# Side-chain replacements in a minibinder against a putative gamma-glutamylcyclotransferase

The starting design is a 63-residue minibinder that lays two helices and their neighbouring loops against a putative gamma-glutamylcyclotransferase from Orbiliaceae. All structures and binding effects described here come from computed models of the complex, not from measurements.

Target sequence: MDQSTGTSTDFKPTLLFFYGTLRIPSVLKRILNLSEHPILTPAEITGYKIKLWGPYPALVKCEDPAAEGSVPIAGSTYNVTNQTHLQRLNTYEGANYTLESIVLHEISPETGERVAKEGNIYVWNGLPDILKDGVFKPEFFEKK

Starting binder sequence: DLYSENEIYEFLRYIYKEYPNLSIETLIEVFKDIIKKMERQGLFASEDSPELIKRFKEFFENR

Folding the sequences together gives this model.
């Protein structure tokens, strides 16, 4: 199994899992300054739950992965291929979120086939006491 | 289009009207951070932030 790409200075593509505002194609296009509509792949993760920071969703690691942590979180993946895009995403999310590595499952929209992949998720990195239970409402970010 | 100051105020107030145990100072800092993220997204103009913060503080002082 050959793991080498043969390049030493290139940015390594980074698979990101989005579960909030970056799943909205118009938002992702604007933040990354894309020329074309981005294509995202359905995916899910386990081991986390969503809480709210104002209108924003935030992943928090579950204390018991066999209980509440077994409930999947639906999201979408996007493969980031340059450092400027990753920097823009980090700036957009801000200091209250941090990237963590995870094994996620991408889901074929045609067949339902689940494929395990190594990816990265934005996890809450702020004060835990300021998060509140609730349901993320993406329509707030899609007004007009 | 940007949300108006009043729309943002009402949304944040509604979310936090039953906020359990944080001090007023902590709540104000939470709102400032949320507003900063909204400004980065283009949802809210920064010129309105001081008045919005004042309205939040008055709301929590009278709850």
């Amino acid at each position: 199994m050959d793991q080498s790409t043969g390049t030493s200075t290139d940015f390594k593509p980074t698979l990101l899992f989005f579960y909030g505002t970056l799943r909205i194609p118009s938002v992702l296009k604007r933040i990354l300054n894309l020329s074309e509509h981005p294509i995202l792949t359905p995916a899910e993760i386990t081991g986390y739950k969503i809480k709210l920071w104002g209108p924003y969703p935030a992943l928090v690691k579950c204390e018991d992965p066999a209980a509440e942590g077994s409930v999947p979180i639906a999201g979408s993946t996007y493969n980031v291929t340059n450092q400027t895009h990753l920097q823009r995403l980090n700036t957009y999310e801000g200091a209250n979120y941090t990237l963590e590595s995870i094994v996620l499952h991408e889901i074929s929209p045609e067949t339902g086939e689940r494929v395990a992949k190594e990816g990265n998720i934005y996890v809450w990195n702020g004060l835990p006491d300021i998060l509140k239970d609730g349901v993320f409402k993406p329509e707030f970010f899609e007004k007009k | 289009d940007l949300y108006s100051e009043n729309e943002i105020y009402e949304f944040l107030r509604y979310i936090y009207k039953e906020y359990p145990n944080l001090s007023i100072e902590t709540l104000i800092e939470v709102f400032k951070d949320i507003i900063k993220k909204m400004e980065r997204q283009g949802l809210f103009a920064s010129e309105d932030s001081p008045e919005l913060i004042k309205r939040f503080k008055e709301f929590f002082e009278n709850r």

On the binder's first helix, F11 rests against target P55 and F140, and I15 against target G54. In the following loop, binder Y19 meets target I130 and K132. Along the second helix, binder I34 touches target W53, binder K37 pairs with target E93, and binder M38, R40 and Q41 meet the surface around target Y56 and Y92. Each variant is built on and compared with the baseline, the best design up to that point.

## K37L

K37L is predicted to be strongly deleterious. The binder's lysine lies along target W53 and Y56, forms a salt bridge with target E93 and hydrogen-bonds to that residue's backbone. With leucine, the binder cannot be placed reliably. Leucine offers hydrocarbon to the aromatic rings but has no charged tip, which suggests that the link to E93 matters.

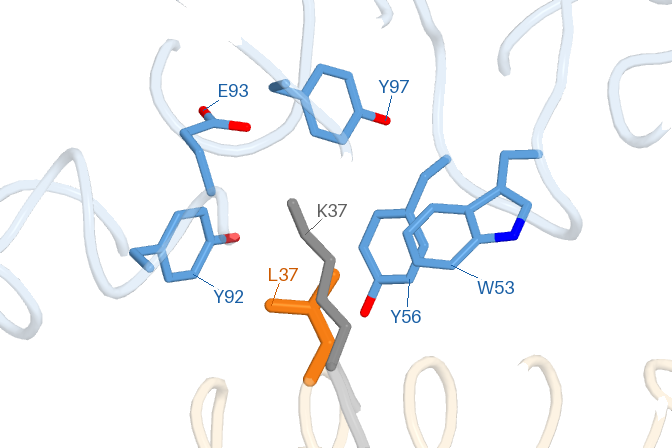
Binder replacement K37L near target W53, Y56 and E93, with the old side chain in gray, the new one in orange and target residues in blue. Only one of the repeated predictions is pictured each time, with dashes for its possible hydrogen bonds; a bond that most other predictions lack is treated as absent in the text.

## I15L, Y19L and I34A

Together, I15L, Y19L and I34A are predicted to impair binding severely. In the baseline, binder I15 touches target G54, binder Y19 hydrogen-bonds to the backbone of target D129, and binder I34 leans on target W53. The variant yields no dependable complex. Losing the tyrosine hydroxyl or the bulk beside W53 could be responsible, but the effects cannot be separated.

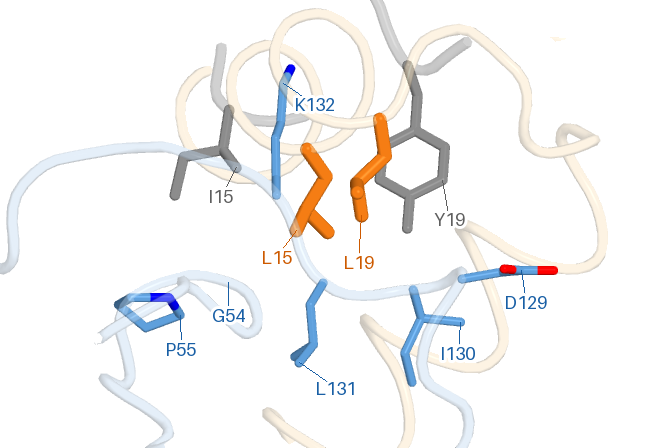
Y19L and I15L, with the variant overlaid on the baseline pose, near target G54, D129, I130 and K132.

## Q41G

Q41G is predicted to boost binding greatly. The glutamine, at the end of the binder's second helix, hydrogen-bonds to target Y56 and Y92 and touches target F141. Glycine gives up these contacts, but its backbone hydrogen-bonds to target R30, and binder K37 now lies against target Y92. Removing the side chain may let the helix settle more comfortably, outweighing the lost bonds. This variant becomes the baseline.

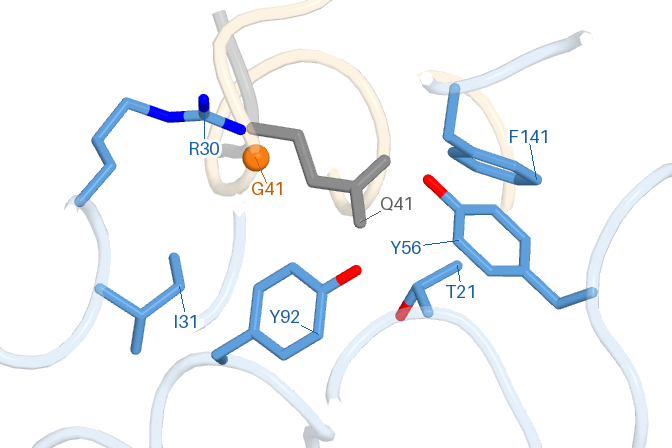
Q41G among target R30, Y56, Y92 and F141.

## Y3L

With Y3L, binding is predicted to diminish. In the binder's N-terminal loop, tyrosine both touches target F140 and hydrogen-bonds to its backbone. Leucine keeps only the nonpolar contact, so the missing hydrogen bond is the likely cost.

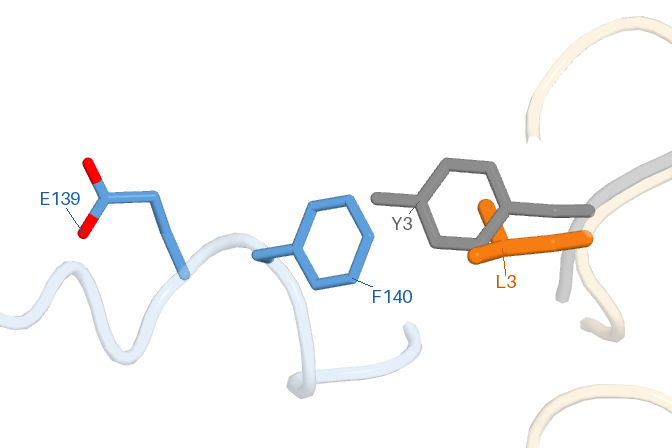
Y3L beside target E139 and F140.

## E18Q, V30I and M38L

The combination of E18Q, V30I and M38L is predicted to be highly damaging. Binder Q18 gains a backbone hydrogen bond to target K132, and binder I30 keeps valine's contact with target I130. Binder L38 retains a backbone hydrogen bond to target Y56 and contact with target F140, but loses methionine's packing against target P55 and Y56.

Elsewhere, binder L43 parts from target F140, while binder Y3 and E7 pick up target K143. The gains apparently do not compensate, though no single replacement can be blamed.

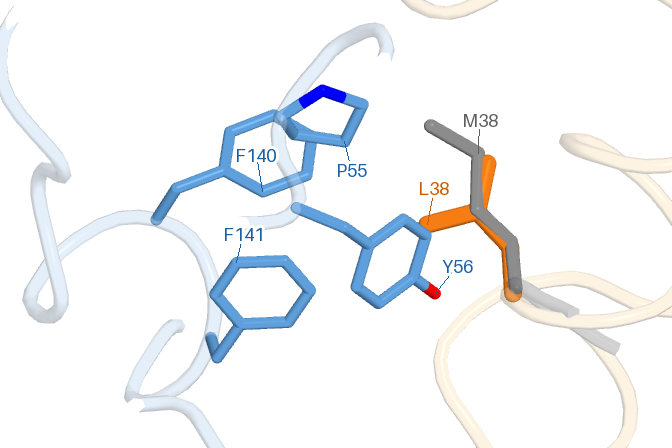
The M38L replacement of this variant, with target P55, Y56, F140 and F141.

## F11L, K37L and R40T

A large loss of binding is predicted for F11L, K37L and R40T together. In the baseline, binder F11 covers target P55 and F140, binder K37 pairs with target E93, and binder R40 hydrogen-bonds to the backbone of target T91 and Y92. The variant's placement is uncertain. K37L, already damaging in the starting design, may be enough to explain this.

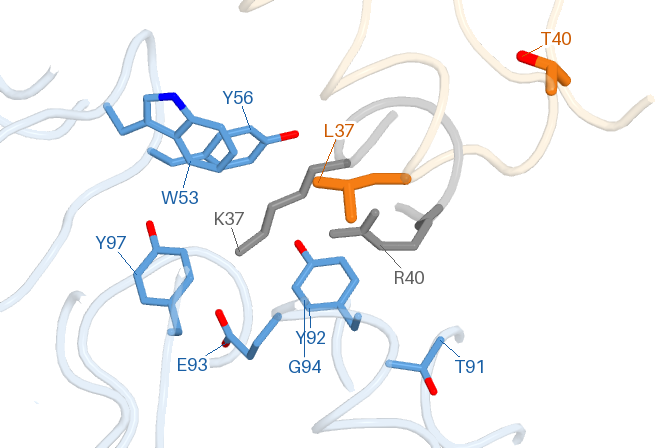
K37L and R40T near target Y56, T91, Y92 and E93.

## V30I

On its own, V30I is predicted to impair binding. At this site on the binder's second helix, valine and the slightly larger isoleucine both touch target I130, so the contacts do not explain the decline. The result does suggest that V30I contributes to the loss seen with E18Q and M38L.

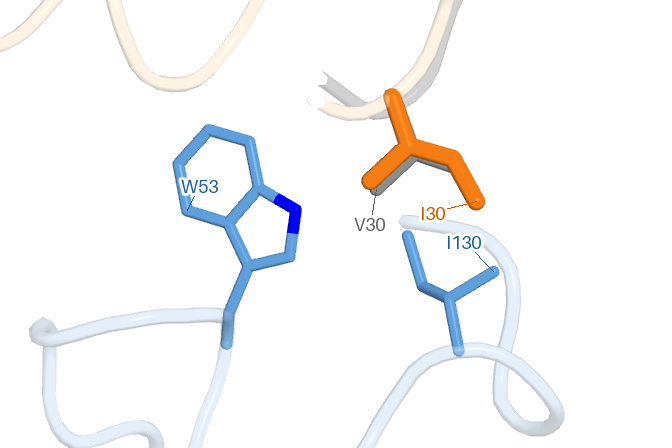
V30I beside target W53 and I130.

## R40Y

R40Y is predicted to diminish binding sharply. Tyrosine stays against target T91 and Y92 and reaches target I31, but loses arginine's hydrogen bonds to the target backbone. The binder shifts, its K37 loses the hydrogen bond to target E93, and its L43 leaves target F140. Arginine's flexible reach to backbone carbonyls probably helps hold this end of the helix in position.

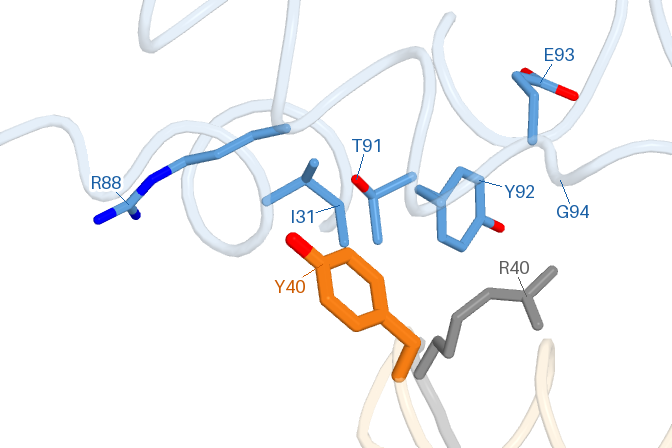
R40Y with target I31, T91, Y92 and E93.

## M38L

M38L alone is predicted to be neutral. Leucine preserves the backbone hydrogen bond to target Y56 but gives up methionine's packing against target P55, Y56 and F140. Binder L43 also loses target F140, while binder I34 gains target P55, perhaps in partial compensation. With no advantage to the change, the baseline keeps methionine.

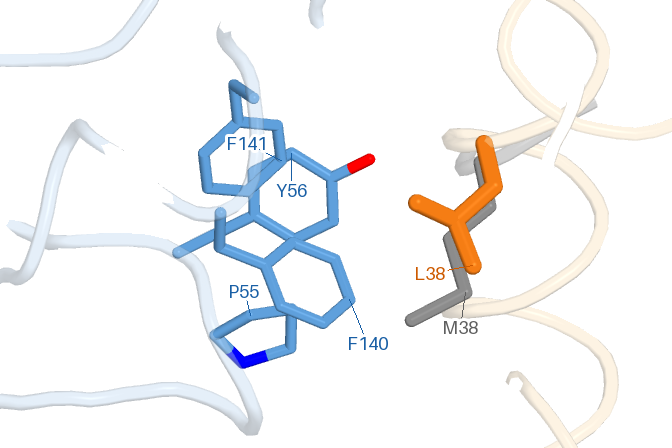
M38L facing target P55, Y56, F140 and F141.

## K37R

The replacement K37R is predicted to be deleterious. Arginine keeps the salt bridge to target E93 and the contacts with target Y56 and Y92, and adds a hydrogen bond to target Y97. Its bond to the target backbone, however, moves from E93 to Y92. Positive charge alone seems insufficient: lysine's compact amino group may fit this site better than a broad guanidinium group.

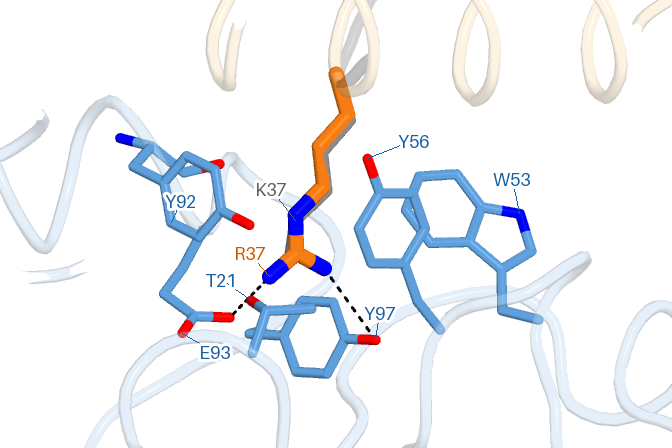
K37R among target Y56, Y92, E93 and Y97.

## G41Y

G41Y is predicted to be severely damaging. The baseline glycine meets target R30 through its backbone, whereas the tyrosine variant has no trustworthy bound arrangement. A large ring probably obstructs the helix's approach, consistent with the earlier benefit of removing glutamine.

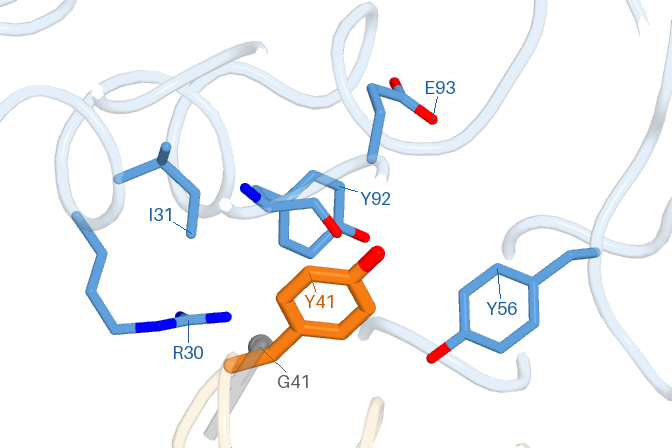
G41Y, with the variant superimposed on the baseline pose, near target R30, I31, Y56 and Y92.

## E18D, K37W and G41Y

Combining E18D, K37W and G41Y is predicted to impair binding greatly. Binder E18 only grazes target K132, but the other replacements remove the partner of target E93 and add bulk beside target R30. No convincing complex emerges. G41Y alone has a similar outcome, so little can be inferred about its companions.

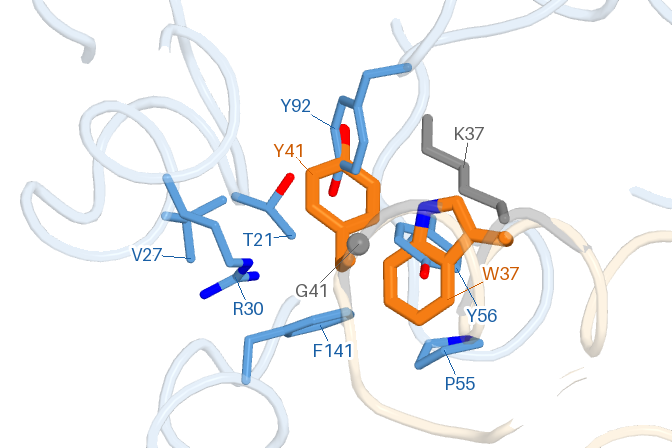
K37W and G41Y, with the variant laid over the baseline pose, near target R30, Y56, Y92 and F141.

## R40F, G41A and L43G

The variant carrying R40F, G41A and L43G is predicted to diminish binding substantially. Phenylalanine cannot reproduce arginine's hydrogen bonds to target T91 and Y92, alanine adds a methyl group near target R30, and L43G removes the side chain that lies against target F140 and F141. The binder's position becomes unreliable, and any of these changes could contribute.

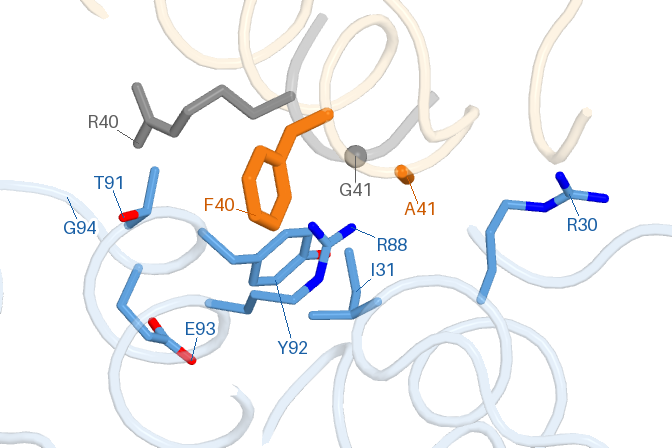
R40F and G41A near target R30, I31, T91 and Y92.

## G42P

G42P is predicted to be highly deleterious. This glycine, in the loop just past the binder's second helix, only brushes target R30. Proline makes no persistent contact, and the binder adopts a different pose. Since there is little direct contact to lose, the likelier cause is that proline's ring restricts a turn that glycine makes easily.

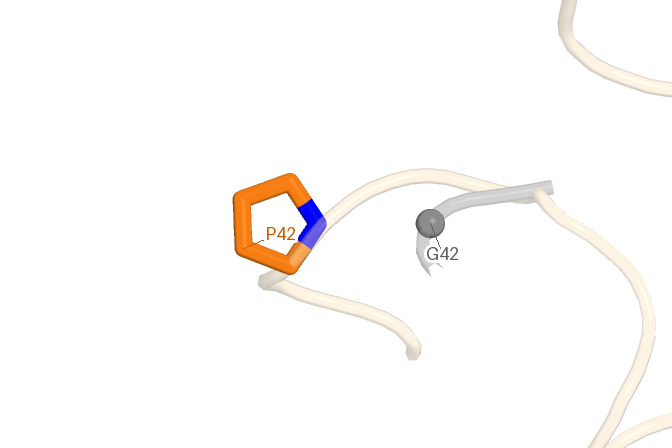
G42P, with the old binder overlaid on the new pose and no target residue close enough to be drawn.

## I34F

For I34F, the predicted effect is very damaging. Isoleucine on the binder's second helix sits against target W53, while the phenylalanine variant cannot be positioned with confidence. Aromatic rings often pair well, but the space here may be too tight for the longer, rigid side chain.

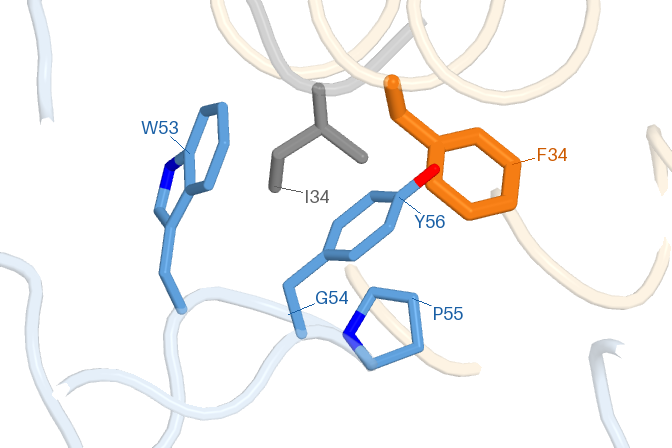
I34F beside target W53, G54, P55 and Y56.

## Y14F, T26R and M38L

Together, Y14F, T26R and M38L are predicted to improve binding. Binder position 14 has no lasting target contact with either ring. At binder position 26, where threonine also has none, arginine forms a salt bridge with target D129. Binder L38 keeps its backbone bond to target Y56 and lies against target Y56 and F141. It gives up methionine's contacts with target P55 and F140, but binder L12 and I34 now reach P55, and binder I8 reaches F140.

The new charge pair and the redistributed packing are both plausible causes. M38L alone is predicted to be neutral and the other replacements are not tested singly, so none can take the credit. All three enter the baseline.

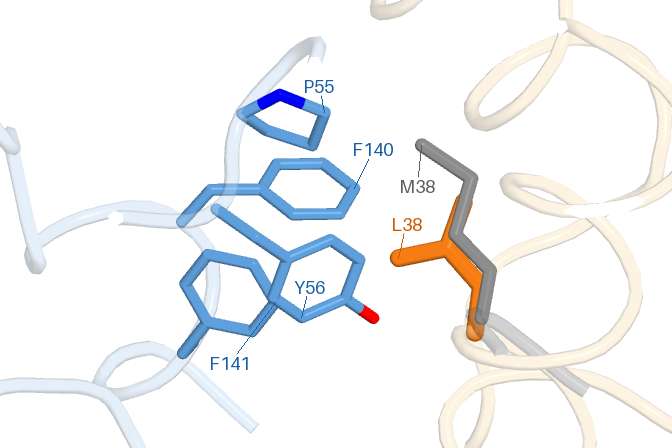
M38L in this combination, with target P55, Y56, F140 and F141.

## K37E

K37E is predicted to impair binding drastically. The baseline lysine runs along target Y56 and Y92 to its salt bridge and hydrogen bond with target E93. The glutamate variant gives no reliable binding mode, probably because it puts a negative charge beside E93 and turns attraction into repulsion.

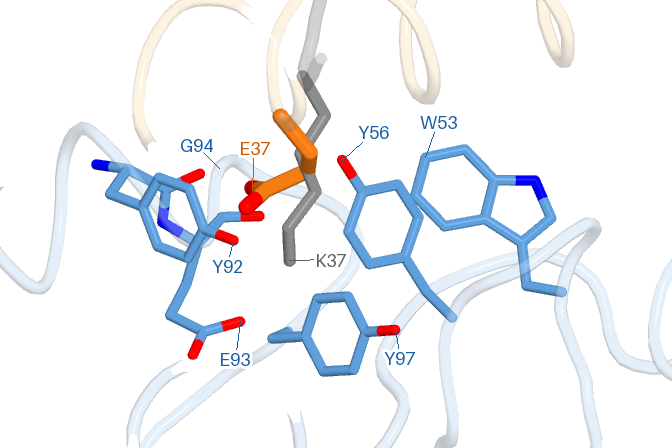
K37E, with the variant placed on the baseline pose, near target Y56, Y92 and E93.

## The resulting design

The best design carries Y14F, T26R, M38L and Q41G. It is predicted to bind far better than the starting design, and its interface is modelled with confidence.

Final binder sequence: DLYSENEIYEFLRFIYKEYPNLSIERLIEVFKDIIKKLERGGLFASEDSPELIKRFKEFFENR

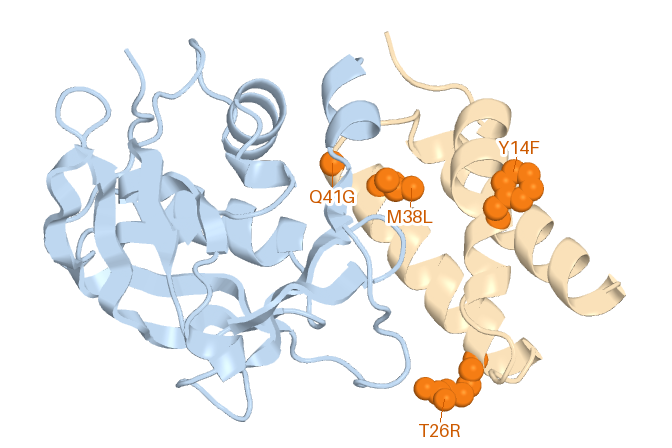
The whole final complex, with the target in pale blue, the binder in pale orange and the side chains that differ from the start as orange spheres.

## What the target wants from a binder

The predictions favor an interface carried largely by the binder's second helix: lysine at 37 for target E93, arginine at 40 for the backbone of target T91 and Y92, and glycine at 41 beside target R30. They also favor modest aliphatic side chains, with valine at binder position 30 against target I130, isoleucine at 34 against target W53, and methionine or leucine at 38. Outside this helix, binder Y3 is preferred to leucine beside target F140. The best model also has binder F11 and L43 covering the patch of target P55, F140 and F141, and binder R26 paired with target D129, though their separate contributions remain untested.

The predictions disfavor replacing binder K37, even with arginine, along with added bulk at binder positions 30 and 34, aromatic rings at 40 and 41, and proline at 42. On this surface, fit appears to matter more than additional contacts.